Biochemist: Which surface does this minibinder cover on its target, a ribbon-helix-helix CopG domain-containing protein?

Target: MAKQNKPRGKRDKCVKMYVTAEELSVLLESSGRAGLSLSTFARRVCLAMQVKSREDQQARRELLKINADLGRLGGLLKQALASGVDRHLIHTHLREIDRTRDLLKTRVKGMA

Starting binder: MEDVLEILAKLAELIRKLRRSIRKAGIENFDPIDDPLDELGDDLEKAQRAARRRRRRRRREEEEE

Co-folded model of the target and the binder:
Amino acid sequence: MAKQNKPRGKRDKCVKMYVTAEELSVLLESSGRAGLSLSTFARRVCLAMQVKSREDQQARRELLKINADLGRLGGLLKQALASGVDRHLIHTHLREIDRTRDLLKTRVKGMA
Amino acid sequence: MEDVLEILAKLAELIRKLRRSIRKAGIENFDPIDDPLDELGDDLEKAQRAARRRRRRRRREEEEE
Repeated sequence: MAKQNKPRGKRDKCVKMYVTAEELSVLLESSGRAGLSLSTFARRVCLAMQVKSREDQQARRELLKINADLGRLGGLLKQALASGVDRHLIHTHLREIDRTRDLLKTRVKGMA
Repeated sequence: MEDVLEILAKLAELIRKLRRSIRKAGIENFDPIDDPLDELGDDLEKAQRAARRRRRRRRREEEEE
């Protein structure tokens, strides 16, 4: 097993993974089609792949939950107001909340 | 980029204004909304703290380069 890349460091660390027989077959076929050793193929693919960090995925889930909560709150308030007297300030705040939700949804899309 | 923190701060402000307006209006069906409002307030605060931590981490990484 040769480890070489003198300008930036030696490849002298090993990573092991366990795969099913079907996964191994797919990996061998894919690396073979690329003309690469399995080790080089796996390293290139894993380093090129952007896997979102656990923190980024948690941030996305938290923001999506806030958006869902705001939608549910808006529905509950609209239902309550429809059964009673129209309250202009409450409707104004709901409209501002909806505009802010649109900004949030756009920002969350940028995280994907 | 501070737009996430600005958006969350605006939402928190709007929720406070909304809660005040609901209470002043004397809406009889407010009880079903109290728990969702409390949960939302907690989730907003948690998200704000997390966003501040991520911003500080990114700033340190940029300064180390």

Structural biologist: A largely helical face, with a hydrophobic strip including target L63, I66, L70, L73, L76 and L77, and an acidic patch at E55, D56 and E62. Two binder helices lie along it. All structures and binding effects here are computed, not measured.

Biochemist: The starting binder is our baseline. Its L11 touches target L70 and T100, while its R54 meets target A59 and salt-bridges to E62. Does L11F with R54N strengthen the hold?

Structural biologist: No, predicted binding gets far weaker, and no reliable pose emerges. Phenylalanine may crowd the interface and asparagine cannot keep the salt bridge, but either swap could be responsible.

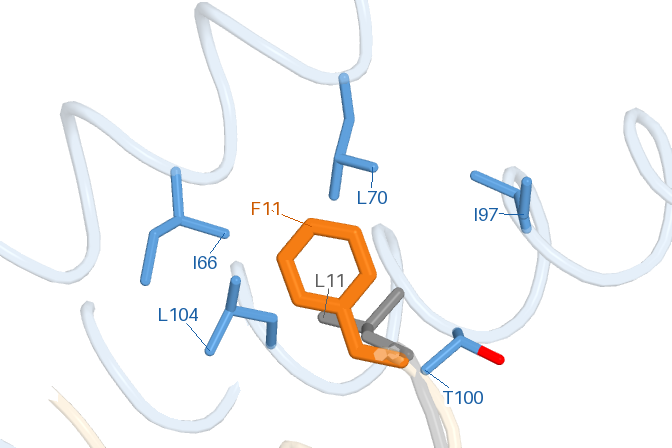
L11F overlaid on the earlier pose near target L70 and T100, with the old side chain gray, the new orange and target residues blue. In every panel, a dashed line is a polar contact in that particular model; the description keeps to bonds found in a majority of the models.

Biochemist: Binder I7 rests against target L103 and L104, and binder P36 grazes target L76. True or false: I7A with P36Y strengthens binding.

Structural biologist: False; modelled binding is much weaker, with no dependable placement. Alanine may give up hydrophobic contact, or tyrosine may be too bulky.

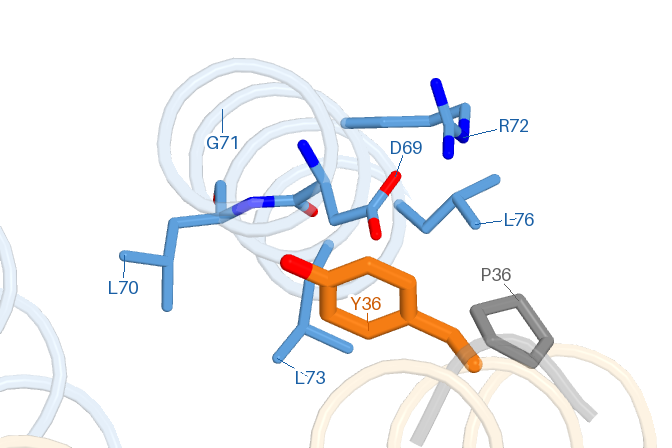
P36Y overlaid on the earlier pose near target R72, L73 and L76.

Biochemist: Binder L18 sits against target L77, I90 and H93. Is the L18I candidate tighter or looser than the baseline?

Structural biologist: Far tighter, by prediction, so it becomes the baseline. Isoleucine keeps only H93, and some contacts elsewhere disappear, but binder K17 gains a salt bridge to target E96 and binder I7 reaches target R107. Branching nearer the backbone may let the first helix settle differently.

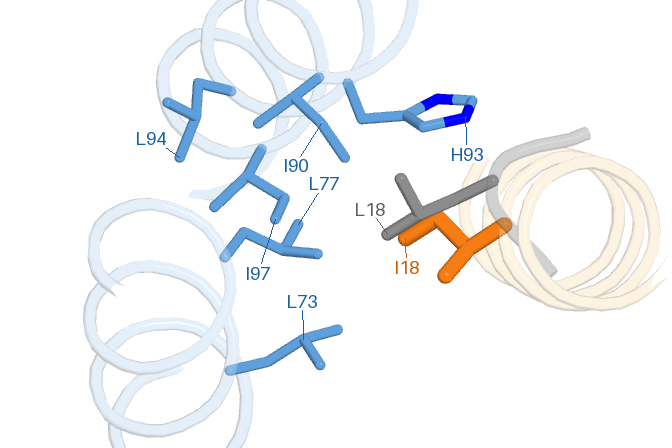
L18I with target L77, I90, H93 and I97.

Biochemist: Binder M1 brushes target R107, and binder R54 now touches target E55 and A59 while pairing with E62. Does the candidate with M1I and R54H hold on more tightly?

Structural biologist: Seemingly not; its computed grip loosens greatly, leaving no trustworthy pose. Histidine is shorter and mostly neutral, probably a poor match for the acidic patch, though its effect isn't isolated.

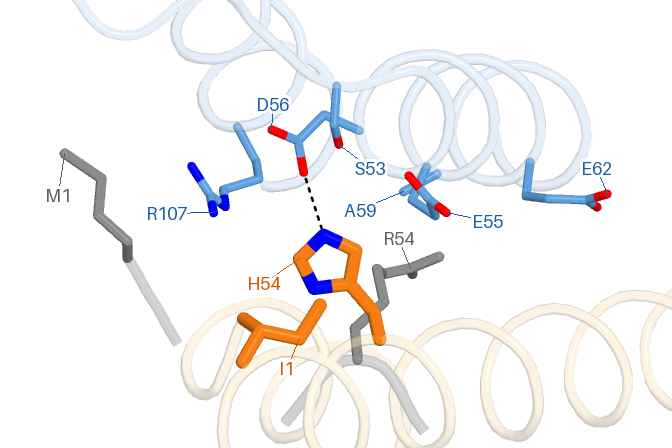
R54H and M1I with target E55, E62 and R107.

Biochemist: Would R54K alone, replacing that same partner of target E62, tighten or loosen the grip?

Structural biologist: Loosen it sharply, in the model. The pose shifts, and lysine pairs with target D56 instead. Positive charge alone seems insufficient; arginine's reach and broad hydrogen-bonding tip may matter.

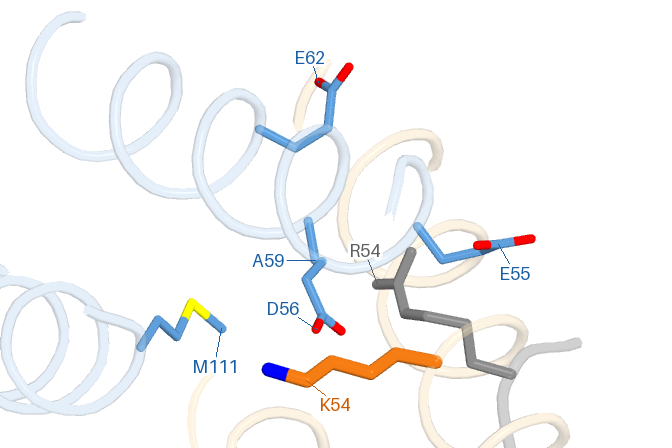
R54K with target E55, D56, A59 and E62.

Biochemist: Binder L40, in the second helix, lies against target D69 and L70. Does L40K strengthen the hold?

Structural biologist: No, predicted binding gets far weaker, without a convincing pose. Despite the nearby aspartate, burying a charge against the hydrophobic strip probably costs too much.

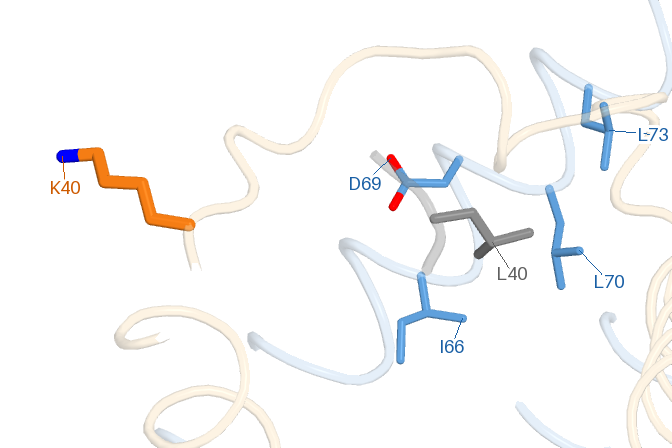
L40K overlaid on the earlier pose near target I66, D69, L70 and L73.

Biochemist: Binder S21 touches target L89 and hydrogen-bonds to H93, and binder I27, in the connecting loop, meets target V85. True or false: S21T with I27P strengthens binding.

Structural biologist: True, predicted binding improves, and both swaps enter the baseline. Threonine keeps the hydrogen bond, proline makes no lasting contact, and binder F30 reaches target I90. Threonine's extra methyl or a stiffer loop could explain it.

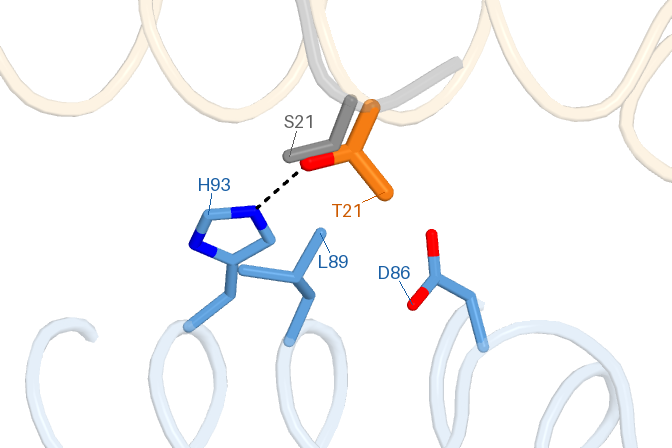
S21T with target D86, L89 and H93.

Biochemist: Binder E2 has no regular partner, and binder P36 leans on target L76. With E2M and P36L, is the candidate tighter or looser?

Structural biologist: Tighter, as computed, and both carry forward. Leucine spans target R72, L73 and L76, while methionine skims target L103 and R107. Binder I18 also gains target L77 and I97. Replacing proline may help the second helix settle, but neither swap earns sole credit.

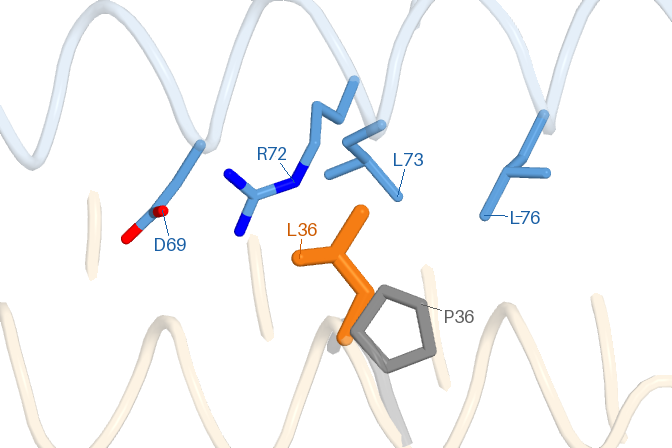
P36L with target R72, L73 and L76.

Biochemist: Binder R58 makes no consistent target contact. Does the R58E candidate hold on more tightly?

Structural biologist: Seemingly not; its predicted grip stays similar, so the baseline stands. Glutamate sits near the like charge of target D56, while binder R57 gains a salt bridge to that aspartate. The effects may cancel.

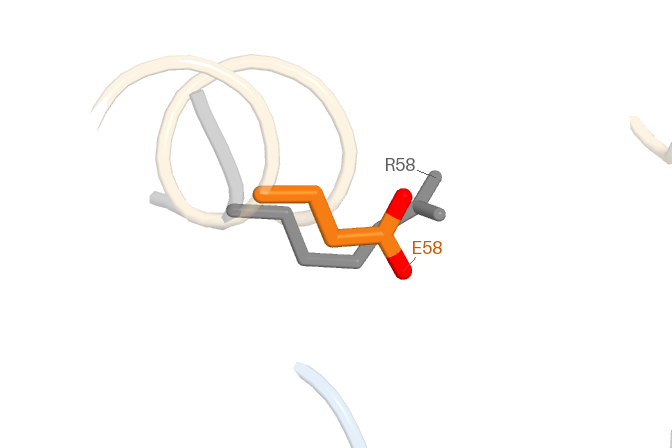
R58E, with no target residue close enough to draw.

Biochemist: Binder V4 contacts target L63 and R107, and binder A25 contacts target V85. Would V4I with A25E tighten or loosen the grip?

Structural biologist: Loosen it, the prediction says. Both keep their partners, but glutamate approaches target D86. Repulsion is plausible, although V4I could contribute.

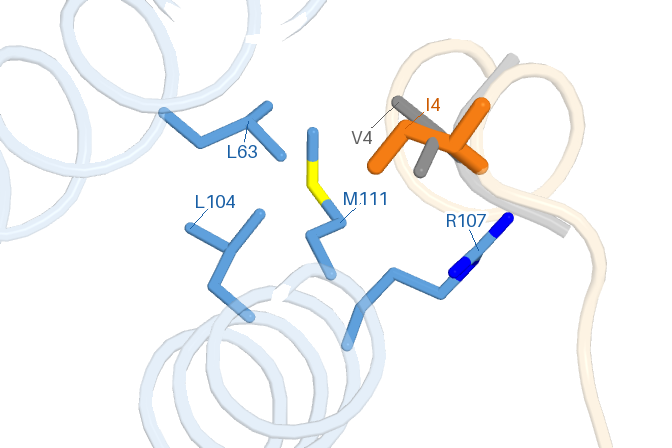
V4I with target L63, L104, R107 and M111.

Biochemist: Binder I7 touches target L103, L104 and R107. Does I7T, together with V4I beside target L63 and R107, strengthen the hold?

Structural biologist: No, modelled binding stays roughly where it was, and neither is kept. Binder I4 retains valine's partners, while threonine touches only target L103. Position 7 apparently tolerates some trimming, at least in this pairing.

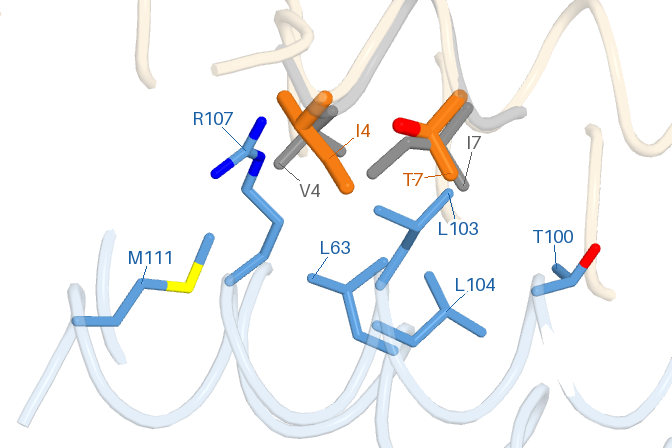
I7T and V4I with target L63, L103, L104 and R107.

Biochemist: Binder P32 only grazes target L76. True or false: P32E, with the same V4I swap, strengthens binding.

Structural biologist: False; computed binding gets weaker. Binder I4 again keeps its partners and glutamate lies against target L76, while binder E39 loses its salt bridge to target R72. That loss, or a charge beside leucine, may be the cost, but V4I's share is unknown.

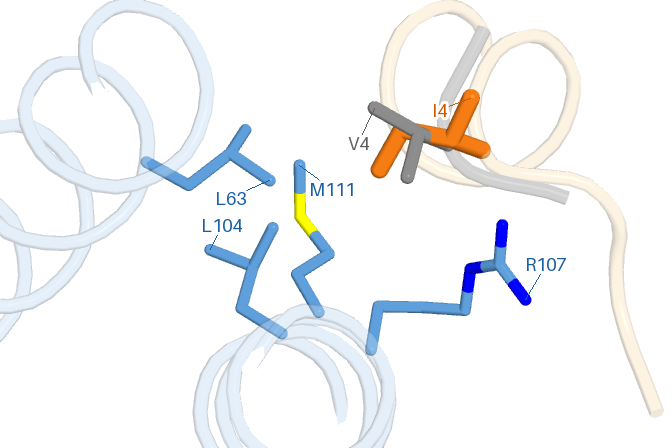
V4I with target L63 and R107.

Biochemist: In the first helix, binder L11 meets target L70, and binder L14 meets target E96 and I97. Is the candidate with L11D and L14K tighter or looser?

Structural biologist: Far looser, by prediction, with no credible pose. Lysine could in principle pair with E96, but charges at these hydrophobic contacts probably lose water with too little compensation.

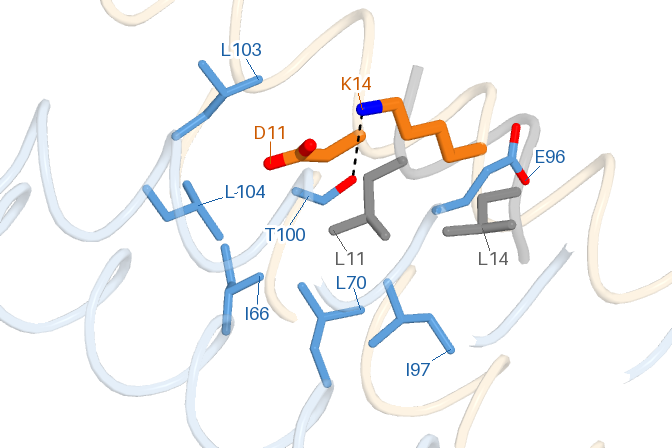
L14K and L11D with target L70, E96 and I97.

Biochemist: Binder L36 covers target R72, L73 and L76, and binder L44 just reaches target I66. Does the candidate with L36A and L44V hold on more tightly?

Structural biologist: Seemingly not; its modelled grip stays similar, and the baseline remains. Alanine keeps only L73, and valine still brushes I66. Binder P32 and I33 pick up target L76 and L77 respectively, perhaps compensating, so leucine's bulk at 36 looks dispensable.

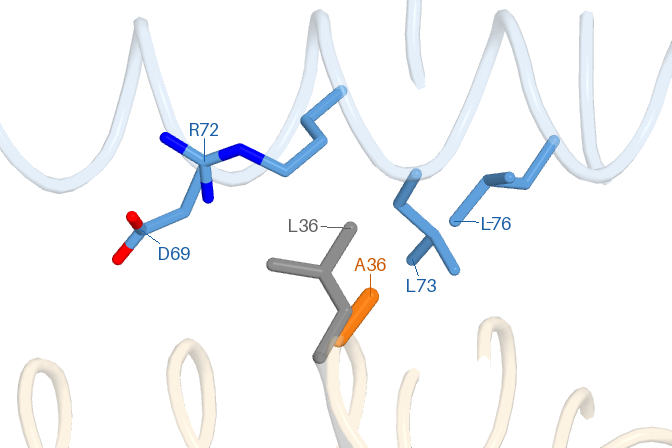
L36A with target R72, L73 and L76.

Biochemist: In the binder's loop, E28 skims target S83, and F30 rests on target A80 and V85. Would E28Q with F30Q tighten or loosen the grip?

Structural biologist: Likely neither, on the prediction, so they aren't kept. Binder Q28 settles against S83 while binder Q30 loses regular contact. Either these offset each other or the contacts contribute little.

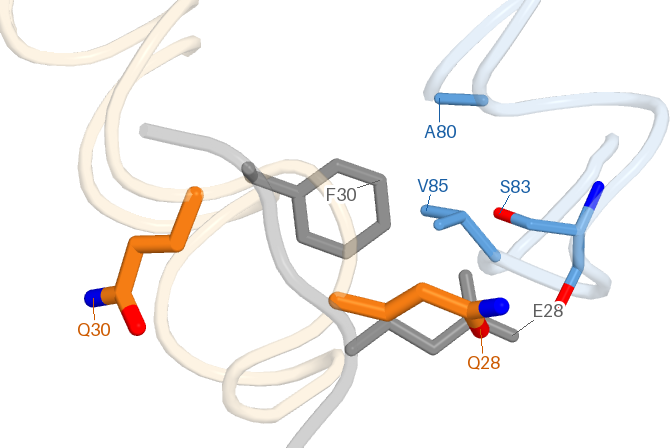
F30Q and E28Q with target A80, S83 and V85.

Biochemist: Binder E28 has that light touch on target S83, and binder R52 has no stable partner. Does E28G with R52E strengthen the hold?

Structural biologist: No, expected binding stays about level, leaving the baseline in place. Neither new residue engages the target, which probably explains the tolerance.

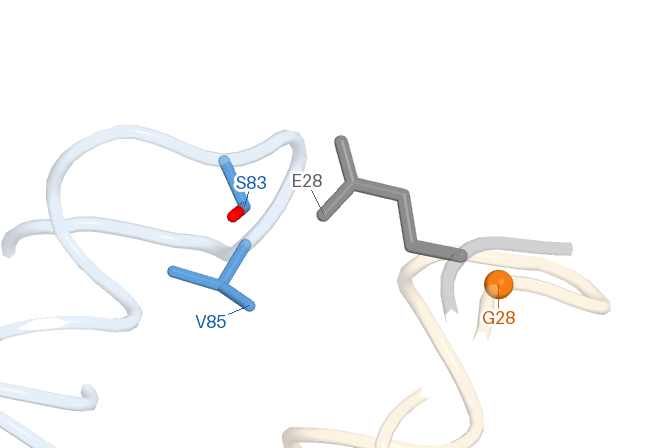
E28G with target S83 and V85.

Biochemist: Binder D3, near the amino terminus, has no persistent target contact. True or false: D3S strengthens binding.

Structural biologist: False; predicted binding is essentially unchanged, and the swap isn't kept. Serine finds no partner either, so this position probably lies outside the interface.

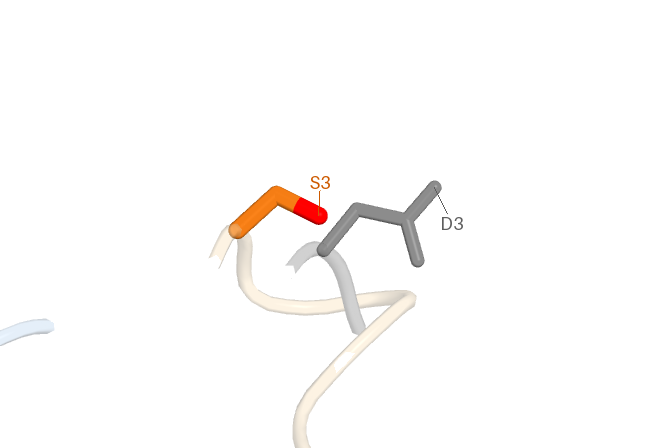
D3S, with no target residue close enough to draw.

Biochemist: Which candidate is best overall?

Structural biologist: The one carrying E2M, L18I, S21T, I27P and P36L, which is predicted to bind far better than the start, with a confidently modelled interface.

Final binder: MMDVLEILAKLAELIRKIRRTIRKAGPENFDPIDDLLDELGDDLEKAQRAARRRRRRRRREEEEE

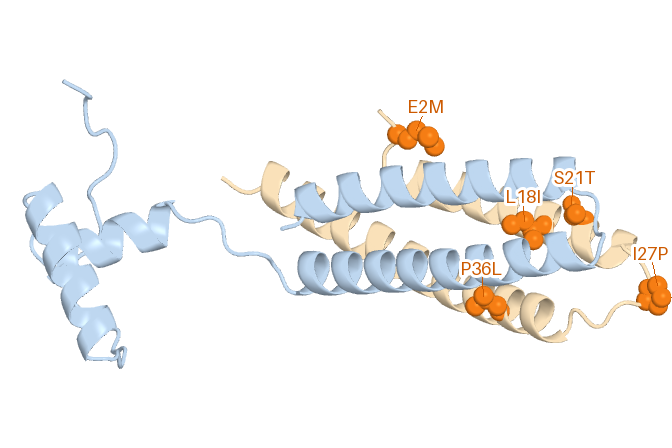
The final complex, with the target pale blue, the binder pale orange and side chains that differ from the start as orange spheres.

Biochemist: What does this target want from a binder?

Structural biologist: The predictions favor aliphatic side chains along both helices. On the first, binder V4, I7, L11, L14, I18 and I22 cover target L63, L103, L104, L70, I97 and L77. Shape matters, since isoleucine over leucine at 18 is the one gain traced to a single swap. On the second, binder I33, L36, L37 and L40 cover target L76, L73 and I66. Smaller residues at binder 7 and 36 can be tolerated in some pairings.

Around that core, they favor a small hydroxyl-bearing residue at binder 21 for target H93, and salt bridges from binder K17, E39 and D43 to target E96, R72 and K65 respectively. At the acidic patch, binder R54 ends up paired with target D56 and binder R57 with target E55, and lysine is a poor substitute at 54. Binder positions 3, 28, 30, 52 and 58 look permissive.

They disfavor lysine at binder 40 and any tested replacement of R54. Less certainly, because the swaps come in pairs, they argue against charges at binder 11 and 14, large aromatics at 11 and 36, and glutamate at 25 or 32.